User: A tryptophan on a strand marks the site on this target, an SRPBCC family protein from Alphaproteobacteria.

Target: MAAAAARSTSPFEIRHAVTIAAPPEAVFDYVTNPKSWPEWLPSSHALECDDRPMGFGDTFHEHWSTRSGPVDLDWLVIACDRPLLWIGLTQTSFMGPVVVHYTFEAVDDGTRFTRILRNPARPKPPTAEMIERMSTEAELGLGNIKRIVERR

Starting nanobody: EVQLQASGGGFVQPGGSLRLSCAASGATSSDAKVGWFRQAPGKEREFVSAIDVGDPSKHYYADSVKGRFTISRDNSKNTVYLQMNSLRAEDTATYYCAWIDYLFPYVEYEYWGQGTQVTVSS

The predicted pose of the binder on its target:
């Protein structure tokens, strides 16, 4: 029995982007305030945090009601360079480390917001069905961010 | 492939106690989440309790069982227990355990055991 085979991982990364007609600071301050997450994510989320953007070293707690029951996530902001970059990390015993990486690029008429989700220690690759569902939900969430921020 | 064995069901009077066990075989992972669900005849399956096996400080209960049920795991992390105290007639159901060992953003239980019957009756 090869111990090295039991330690194999299938690192996974997916990214989605949207162009938002607003300054990078406005997009940044909205999406990095975790109180906003229930407004744009399609499933039920509750956040325990101050009502403000989270900065480097800040922690916050997320209660996520999935189709398969509750999940509690403890987040740490591991990088923050307003209004360009924000990286959150949550470590779980059953999901491994999960990294959410936001970038904000000024463009002619607003901001190109990119959301990158990384699972660097994923034990097996996601299925094609999982990837399609991830992309559908991510595009819905990005569309919600765009709609909400642009109405302000 | 992970196989799950749920056991410990039985008949008990109201106010009594039972301890359910969920034992995993085939593959072992310290990075797992285990859930208990129940289904009464004619009803939808419902969430009861869950525990993150690698971090047992992360545990969860449905409101209907808080204060009465306790989830825990053994030191090997291959067995999860559900201690059910102060049982009521409403707790009568087939109880299922389910196991997950894959990543965000989809937290769906991947492996399901056979059920064990719990009957609470006078």
């Amino acid at each position: 029995m090869a111990a090295a085979a039991a330690r194999s991982t299938s690192p996974f990364e997916i990214r989605h982007a949207v162009t938002i007609a607003a300054p990078p600071e406005a997009v940044f301050d909205y999406v990095t305030n975790p109180k906003s997450w229930p407004e744009w994510l399609p499933s039920s989320h509750a956040l325990e945090c101050d009502d403000r953007p989270m900065g480097f070293g800040d922690t916050f707690h997320e209660h996520w009601s999935t189709r398969s029951g509750p999940v509690d996530l403890d987040w740490l902001v591991i990088a923050c360079d307003r209004p360009l970059l924000w990286i959150g990390l949550t470590q779980t015993s059953f999901m491994g480390p999960v990294v959410v990486h936001y970038t904000f690029e000024a463009v002619d008429d607003g901001t190109r917001f990119t959301r990158i989700l990384r699972n660097p220690a994923r034990p097996k690759p996601p299925t094609a069905e999982m990837i399609e569902r991830m992309s559908t939900e991510a595009e819905l969430g990005l569309g919600n961010i765009k709609r909400i921020v642009e109405r302000r | 492939e992970v196989q799950l064995q749920a056991s410990g069901g039985g008949f008990v009077q109201p106010g009594g106690s039972l301890r359910l066990s969920c034992a995993a075989s085939g593959a072992t992972s310290s990075d797992a989440k285990v859930g208990w669900f129940r289904q009464a005849p004619g009803k939808e399956r419902e969430f009861v309790s869950a525990i993150d096996v690698g971090d047992p400080s992360k545990h969860y209960y449905a409101d209907s069982v808080k204060g009465r049920f306790t989830i825990s795991r053994d030191n090997s992390k291959n067995t999860v227990y559900l201690q059910m105290n102060s049982l009521r007639a409403e707790d009568t159901a087939t109880y299922y355990c389910a196991w997950i060992d894959y990543l965000f953003p989809y937290v769906e239980y991947e492996y399901w055991g056979q059920g064990t019957q719990v009957t609470v009756s006078s």

What are your answers based on?

Reply: Every structure and effect is computed, not measured. Each round is compared with the template, the best design so far. Substitutions are in the nanobody, numbered sequentially along its chain.

User: Could p.Leu103Ala weaken the interaction?

Reply: Unlikely; it should strengthen it. This CDR3 leucine only grazes the target, while alanine rests on target Phe94 and Met95 and forms a backbone hydrogen bond with Phe94. The pose shifts, perhaps because the smaller side chain lets the loop settle closer. This becomes the template.

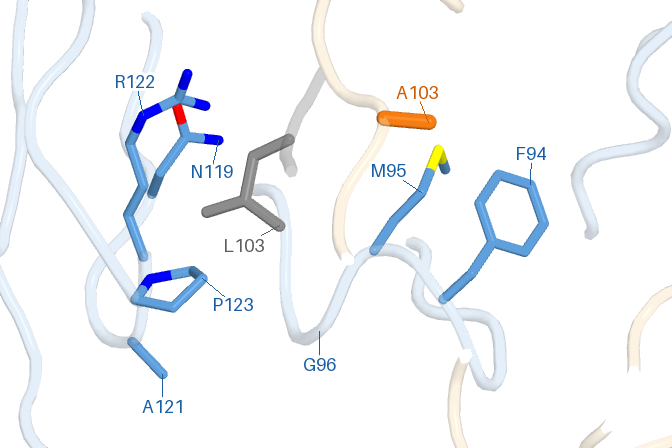
Binder p.Leu103Ala near target Phe94 and Met95, with the old side chain gray, the new orange and the target blue. In every panel, a dashed line is a polar contact in that particular model; the text follows the consensus of the predictions, so the two can differ.

User: What affinity change is expected for p.Lys33Arg + p.Tyr109Glu?

Reply: A predicted increase. In CDR1, Arg33 keeps lysine's contact with target Phe94 and adds a hydrogen bond to the Pro70 backbone. In CDR3, position 109 trades target Ser68 for Thr127 and Met130. The pose shifts again, and neither substitution can be credited alone. Both are kept.

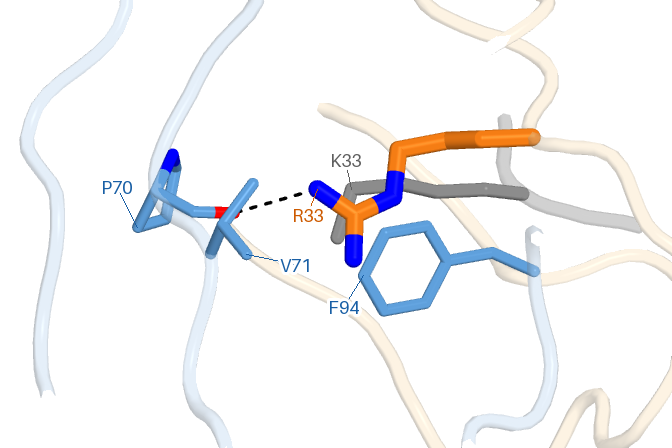
Binder p.Lys33Arg beside target Pro70, Val71 and Phe94.

User: I'm thinking about p.Ala103Leu. Worth it?

Reply: Not for binding; no change is expected. Alanine now touches target Met134, and its backbone bonds to Asn119. Leucine loses that bond but reaches target Phe12, Met130 and Ile131, possibly an even trade. Alanine stays.

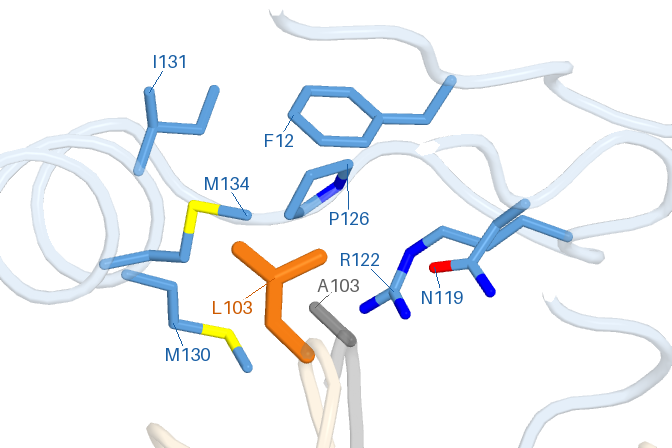
Binder p.Ala103Leu among target Phe12, Met130 and Met134.

User: Up, down or flat: how does p.Tyr102Glu affect binding?

Reply: Sharply down, in the prediction. This CDR3 tyrosine lies against target Val71, Phe94 and Met95. With glutamate, no reliable pose emerges, probably because a charge suits that nonpolar patch poorly.

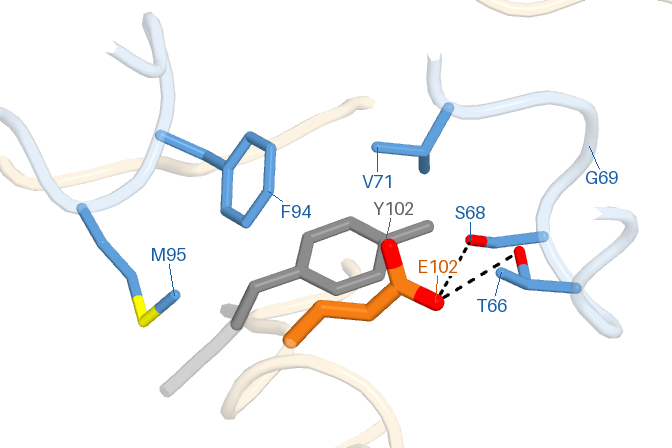
Binder p.Tyr102Glu near target Val71, Phe94 and Met95.

User: Could p.Val107Leu weaken binding?

Reply: Unlikely; it is predicted to stay similar. Both side chains lean on Arg133 and Met134 in a target helix, with leucine exchanging Met130 for Glu137. Valine remains.

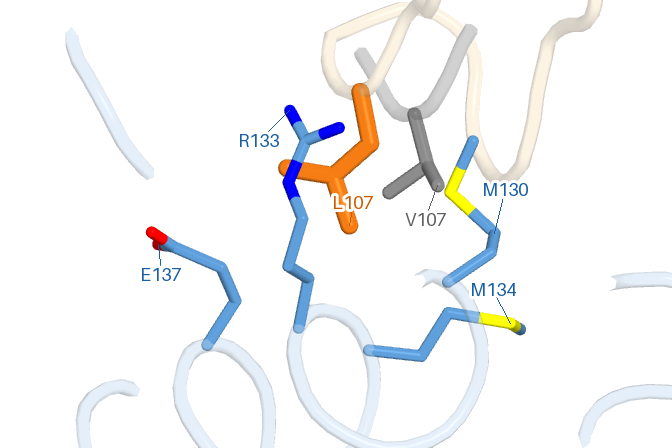
Binder p.Val107Leu against target Arg133 and Met134.

User: What is the expected effect of p.Tyr106Glu?

Reply: An increase in predicted affinity. Glutamate keeps contact with the target's tryptophan, Trp64, but gives up Glu137 and a backbone bond to Arg133. Elsewhere, binder Arg33 and Tyr102 gain hydrogen bonds to target Ser68 and Thr66. The glutamate's own contacts don't explain the gain. It joins the template.

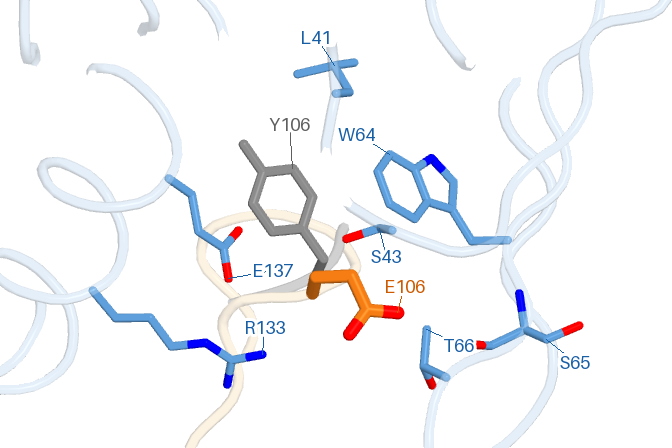
Binder p.Tyr106Glu near target Trp64, Arg133 and Glu137.

User: Is p.Arg33Val worth trying?

Reply: Probably not; binding is predicted to fall steeply. Arginine bonds to the target backbone at Ser68 and Pro70. Valine cannot, and touches only Phe94 in a different pose, suggesting that arginine helps position the nanobody.

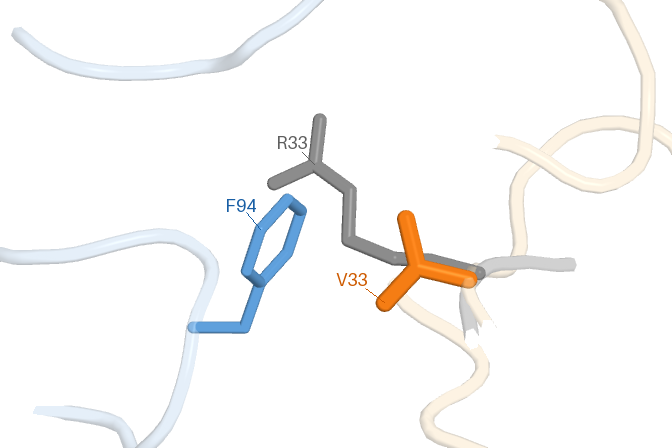
Binder p.Arg33Val by target Phe94, with the old binder laid onto the new pose.

User: Up, down or flat for p.Asp31Leu + p.Phe104Tyr + p.Glu108Asp + p.Glu110Leu?

Reply: Up, as modelled. In CDR1, Leu31 adds target Gly96 and Ala121 to its contacts with Met95 and Pro123. Tyr104 lies on target Trp64 and Leu117 and hydrogen-bonds to Arg115. Asp108 forms salt bridges with target Arg67 and Arg133, while Leu110 gives up its predecessor's bridge to Arg67. Their separate contributions are unknown, and all four carry forward.

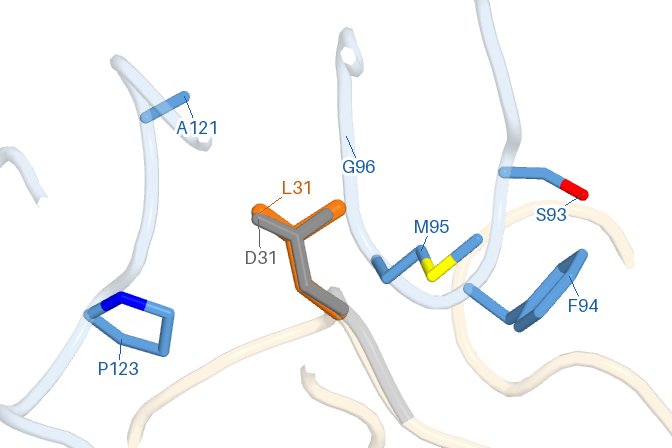
Binder p.Asp31Leu near target Met95, Gly96, Ala121 and Pro123.

User: Could p.Tyr111Arg weaken the interaction?

Reply: Yes, a large loss is predicted. Tyrosine, at the end of CDR3, hydrogen-bonds to target Lys124. Arginine puts a positive charge beside that lysine, so repulsion is a plausible cause.

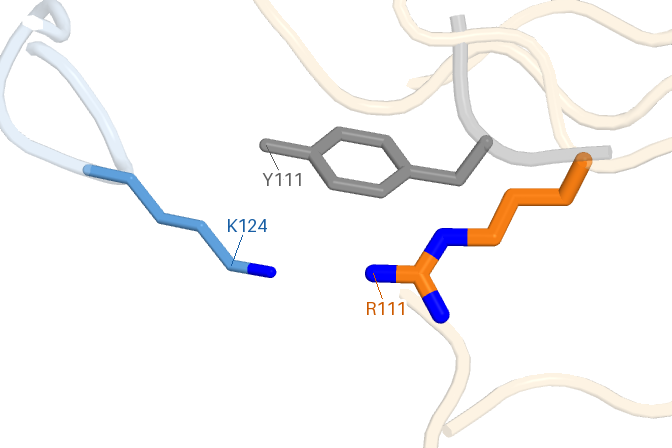
Binder p.Tyr111Arg next to target Lys124.

User: What affinity change should p.Leu31Ile + p.Tyr104Trp bring?

Reply: None to speak of is predicted. Ile31 loses target Gly96 and Ala121. Trp104 reaches further, to target Trp75, Val98 and Val100, and hydrogen-bonds to Glu137 instead of Arg115. The effects may cancel, and the template stands.

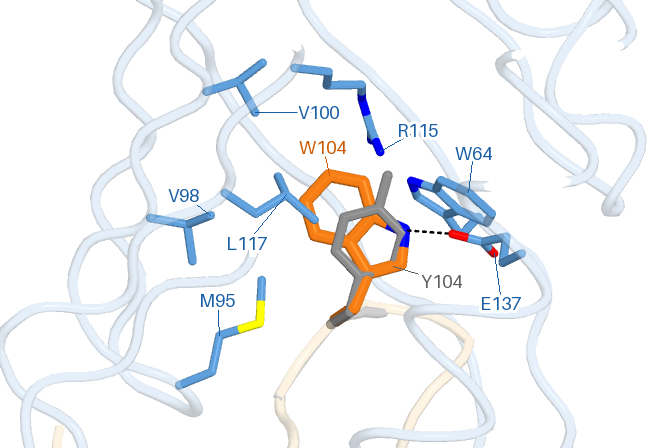
Binder p.Tyr104Trp among target Trp64, Val98, Leu117 and Glu137.

User: How about p.Leu31Tyr + p.Tyr102Ile + p.Leu110Phe + p.Tyr111Leu? Worth it?

Reply: Not for binding, which is expected to hold level. Tyr31 spreads over target Ser93 through Gly96, Ile102 meets Trp64 and Phe94, and Phe110 settles against Arg67 and Ser68. Leu111 has no lasting contact, so the bond to target Lys124 seems dispensable in this combination. None is kept.

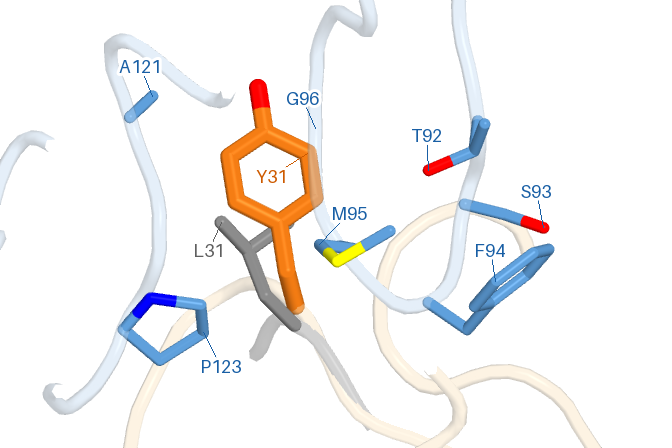
Binder p.Leu31Tyr along target Ser93, Phe94, Met95 and Gly96.

User: Up, down or flat for p.Glu109Lys?

Reply: Far down, by prediction. Glutamate sits near the like-charged target Glu129, so lysine might seem the better partner. Yet it finds no stable contact, the pose shifts, and binder Ser29 and Leu31 lose some of their packing. Local charge doesn't explain this result.

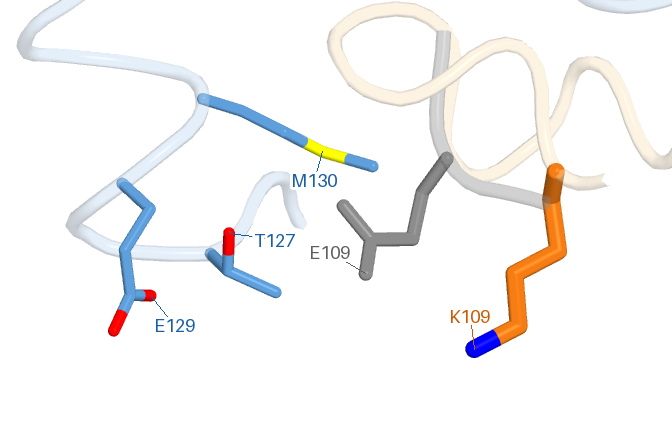
Binder p.Glu109Lys near target Thr127, Glu129 and Met130.

User: Could p.Val107Ile weaken binding?

Reply: Unlikely; it should stay about the same. Isoleucine covers target Met130, Arg133 and Met134 just as valine does, so its extra carbon apparently adds little. Valine stays.

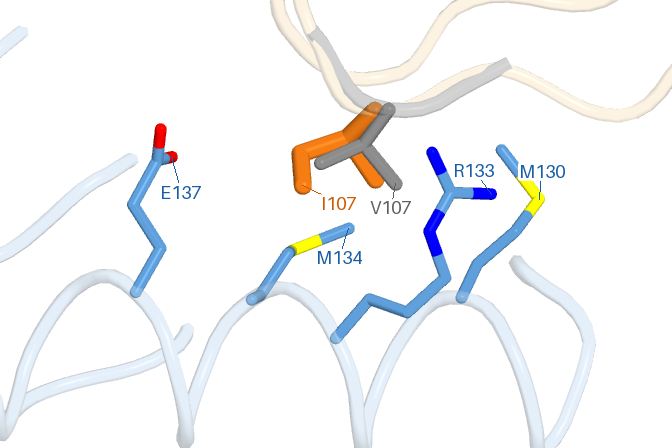
Binder p.Val107Ile against target Met130, Arg133 and Met134.

User: What is expected of p.Ala103His?

Reply: A large decrease in predicted affinity. Histidine touches target Phe12 and Met134 and bonds to Arg122, but alanine's backbone bond to Asn119 goes, as does binder Tyr104's bond to target Arg115. Since leucine fits in an earlier template, the ring's polarity or shape may matter more than bulk.

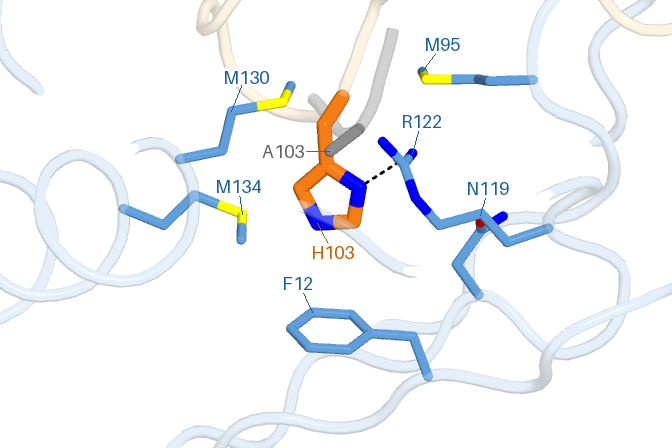
Binder p.Ala103His among target Phe12, Asn119, Arg122 and Met134.

User: Would p.Ala32Tyr be worthwhile?

Reply: Probably not; binding is predicted to drop. This CDR1 alanine forms a backbone hydrogen bond with target Phe94. Tyrosine loses it and merely brushes Ser93 and Phe94, while binder Ser29 and Leu31 shed contacts. The ring may push the loop away.

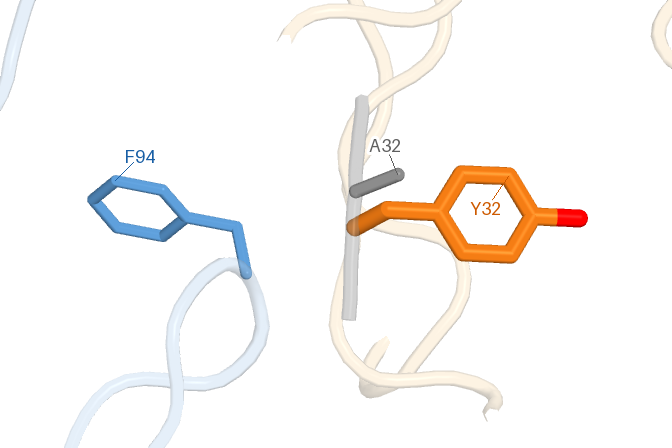
Binder p.Ala32Tyr beside target Phe94.

User: Up, down or flat for p.Arg33Ile?

Reply: Down, heavily, in the prediction. Arginine rests on target Phe94 and bonds to the Pro70 backbone, whereas isoleucine yields no trustworthy pose. Like valine, it lacks a long, hydrogen-bonding side chain, which may be what this position needs.

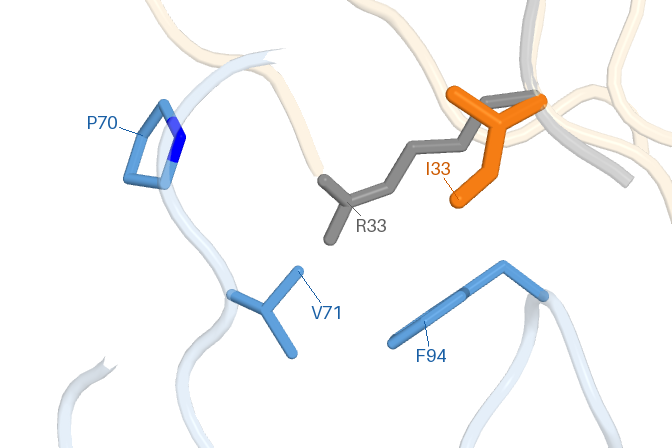
Binder p.Arg33Ile near target Pro70 and Phe94, with the variant laid onto the earlier design's pose.

User: Which design comes out best?

Reply: The template from round eight. Relative to the start, it carries p.Asp31Leu + p.Lys33Arg + p.Leu103Ala + p.Phe104Tyr + p.Tyr106Glu + p.Glu108Asp + p.Tyr109Glu + p.Glu110Leu. It is predicted to bind far better, with a confidently modelled interface.

Final nanobody: EVQLQASGGGFVQPGGSLRLSCAASGATSSLARVGWFRQAPGKEREFVSAIDVGDPSKHYYADSVKGRFTISRDNSKNTVYLQMNSLRAEDTATYYCAWIDYAYPEVDELYWGQGTQVTVSS

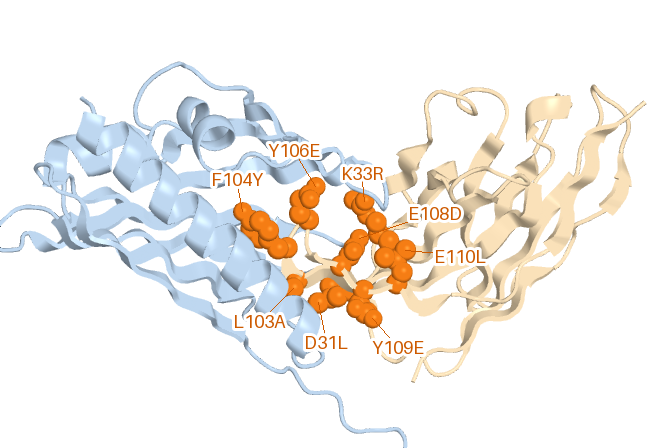
The final complex, with the target pale blue, the binder pale orange and the substituted side chains as orange spheres.

User: So what does this target want from a binder?

Reply: The predictions favor an interface carried by CDR1 and CDR3. In CDR1, that means a small residue at 32, against target Phe94, and arginine at 33, reaching the Pro70 backbone, with a hydrophobic side chain at 31 over Met95 and Pro123.

In CDR3, they favor a largely nonpolar residue at 102, alanine at 103 (leucine is tolerated), an aromatic at 104 against target Trp64 and Leu117, and an aliphatic at 107 on the helix. Acidic residues occupy 106, 108 and 109, with 108 bridging target Arg67 and Arg133, though its benefit is not isolated.

They argue against tyrosine at 32, valine or isoleucine at 33, glutamate at 102, histidine at 103, and positive charge at 109 or 111.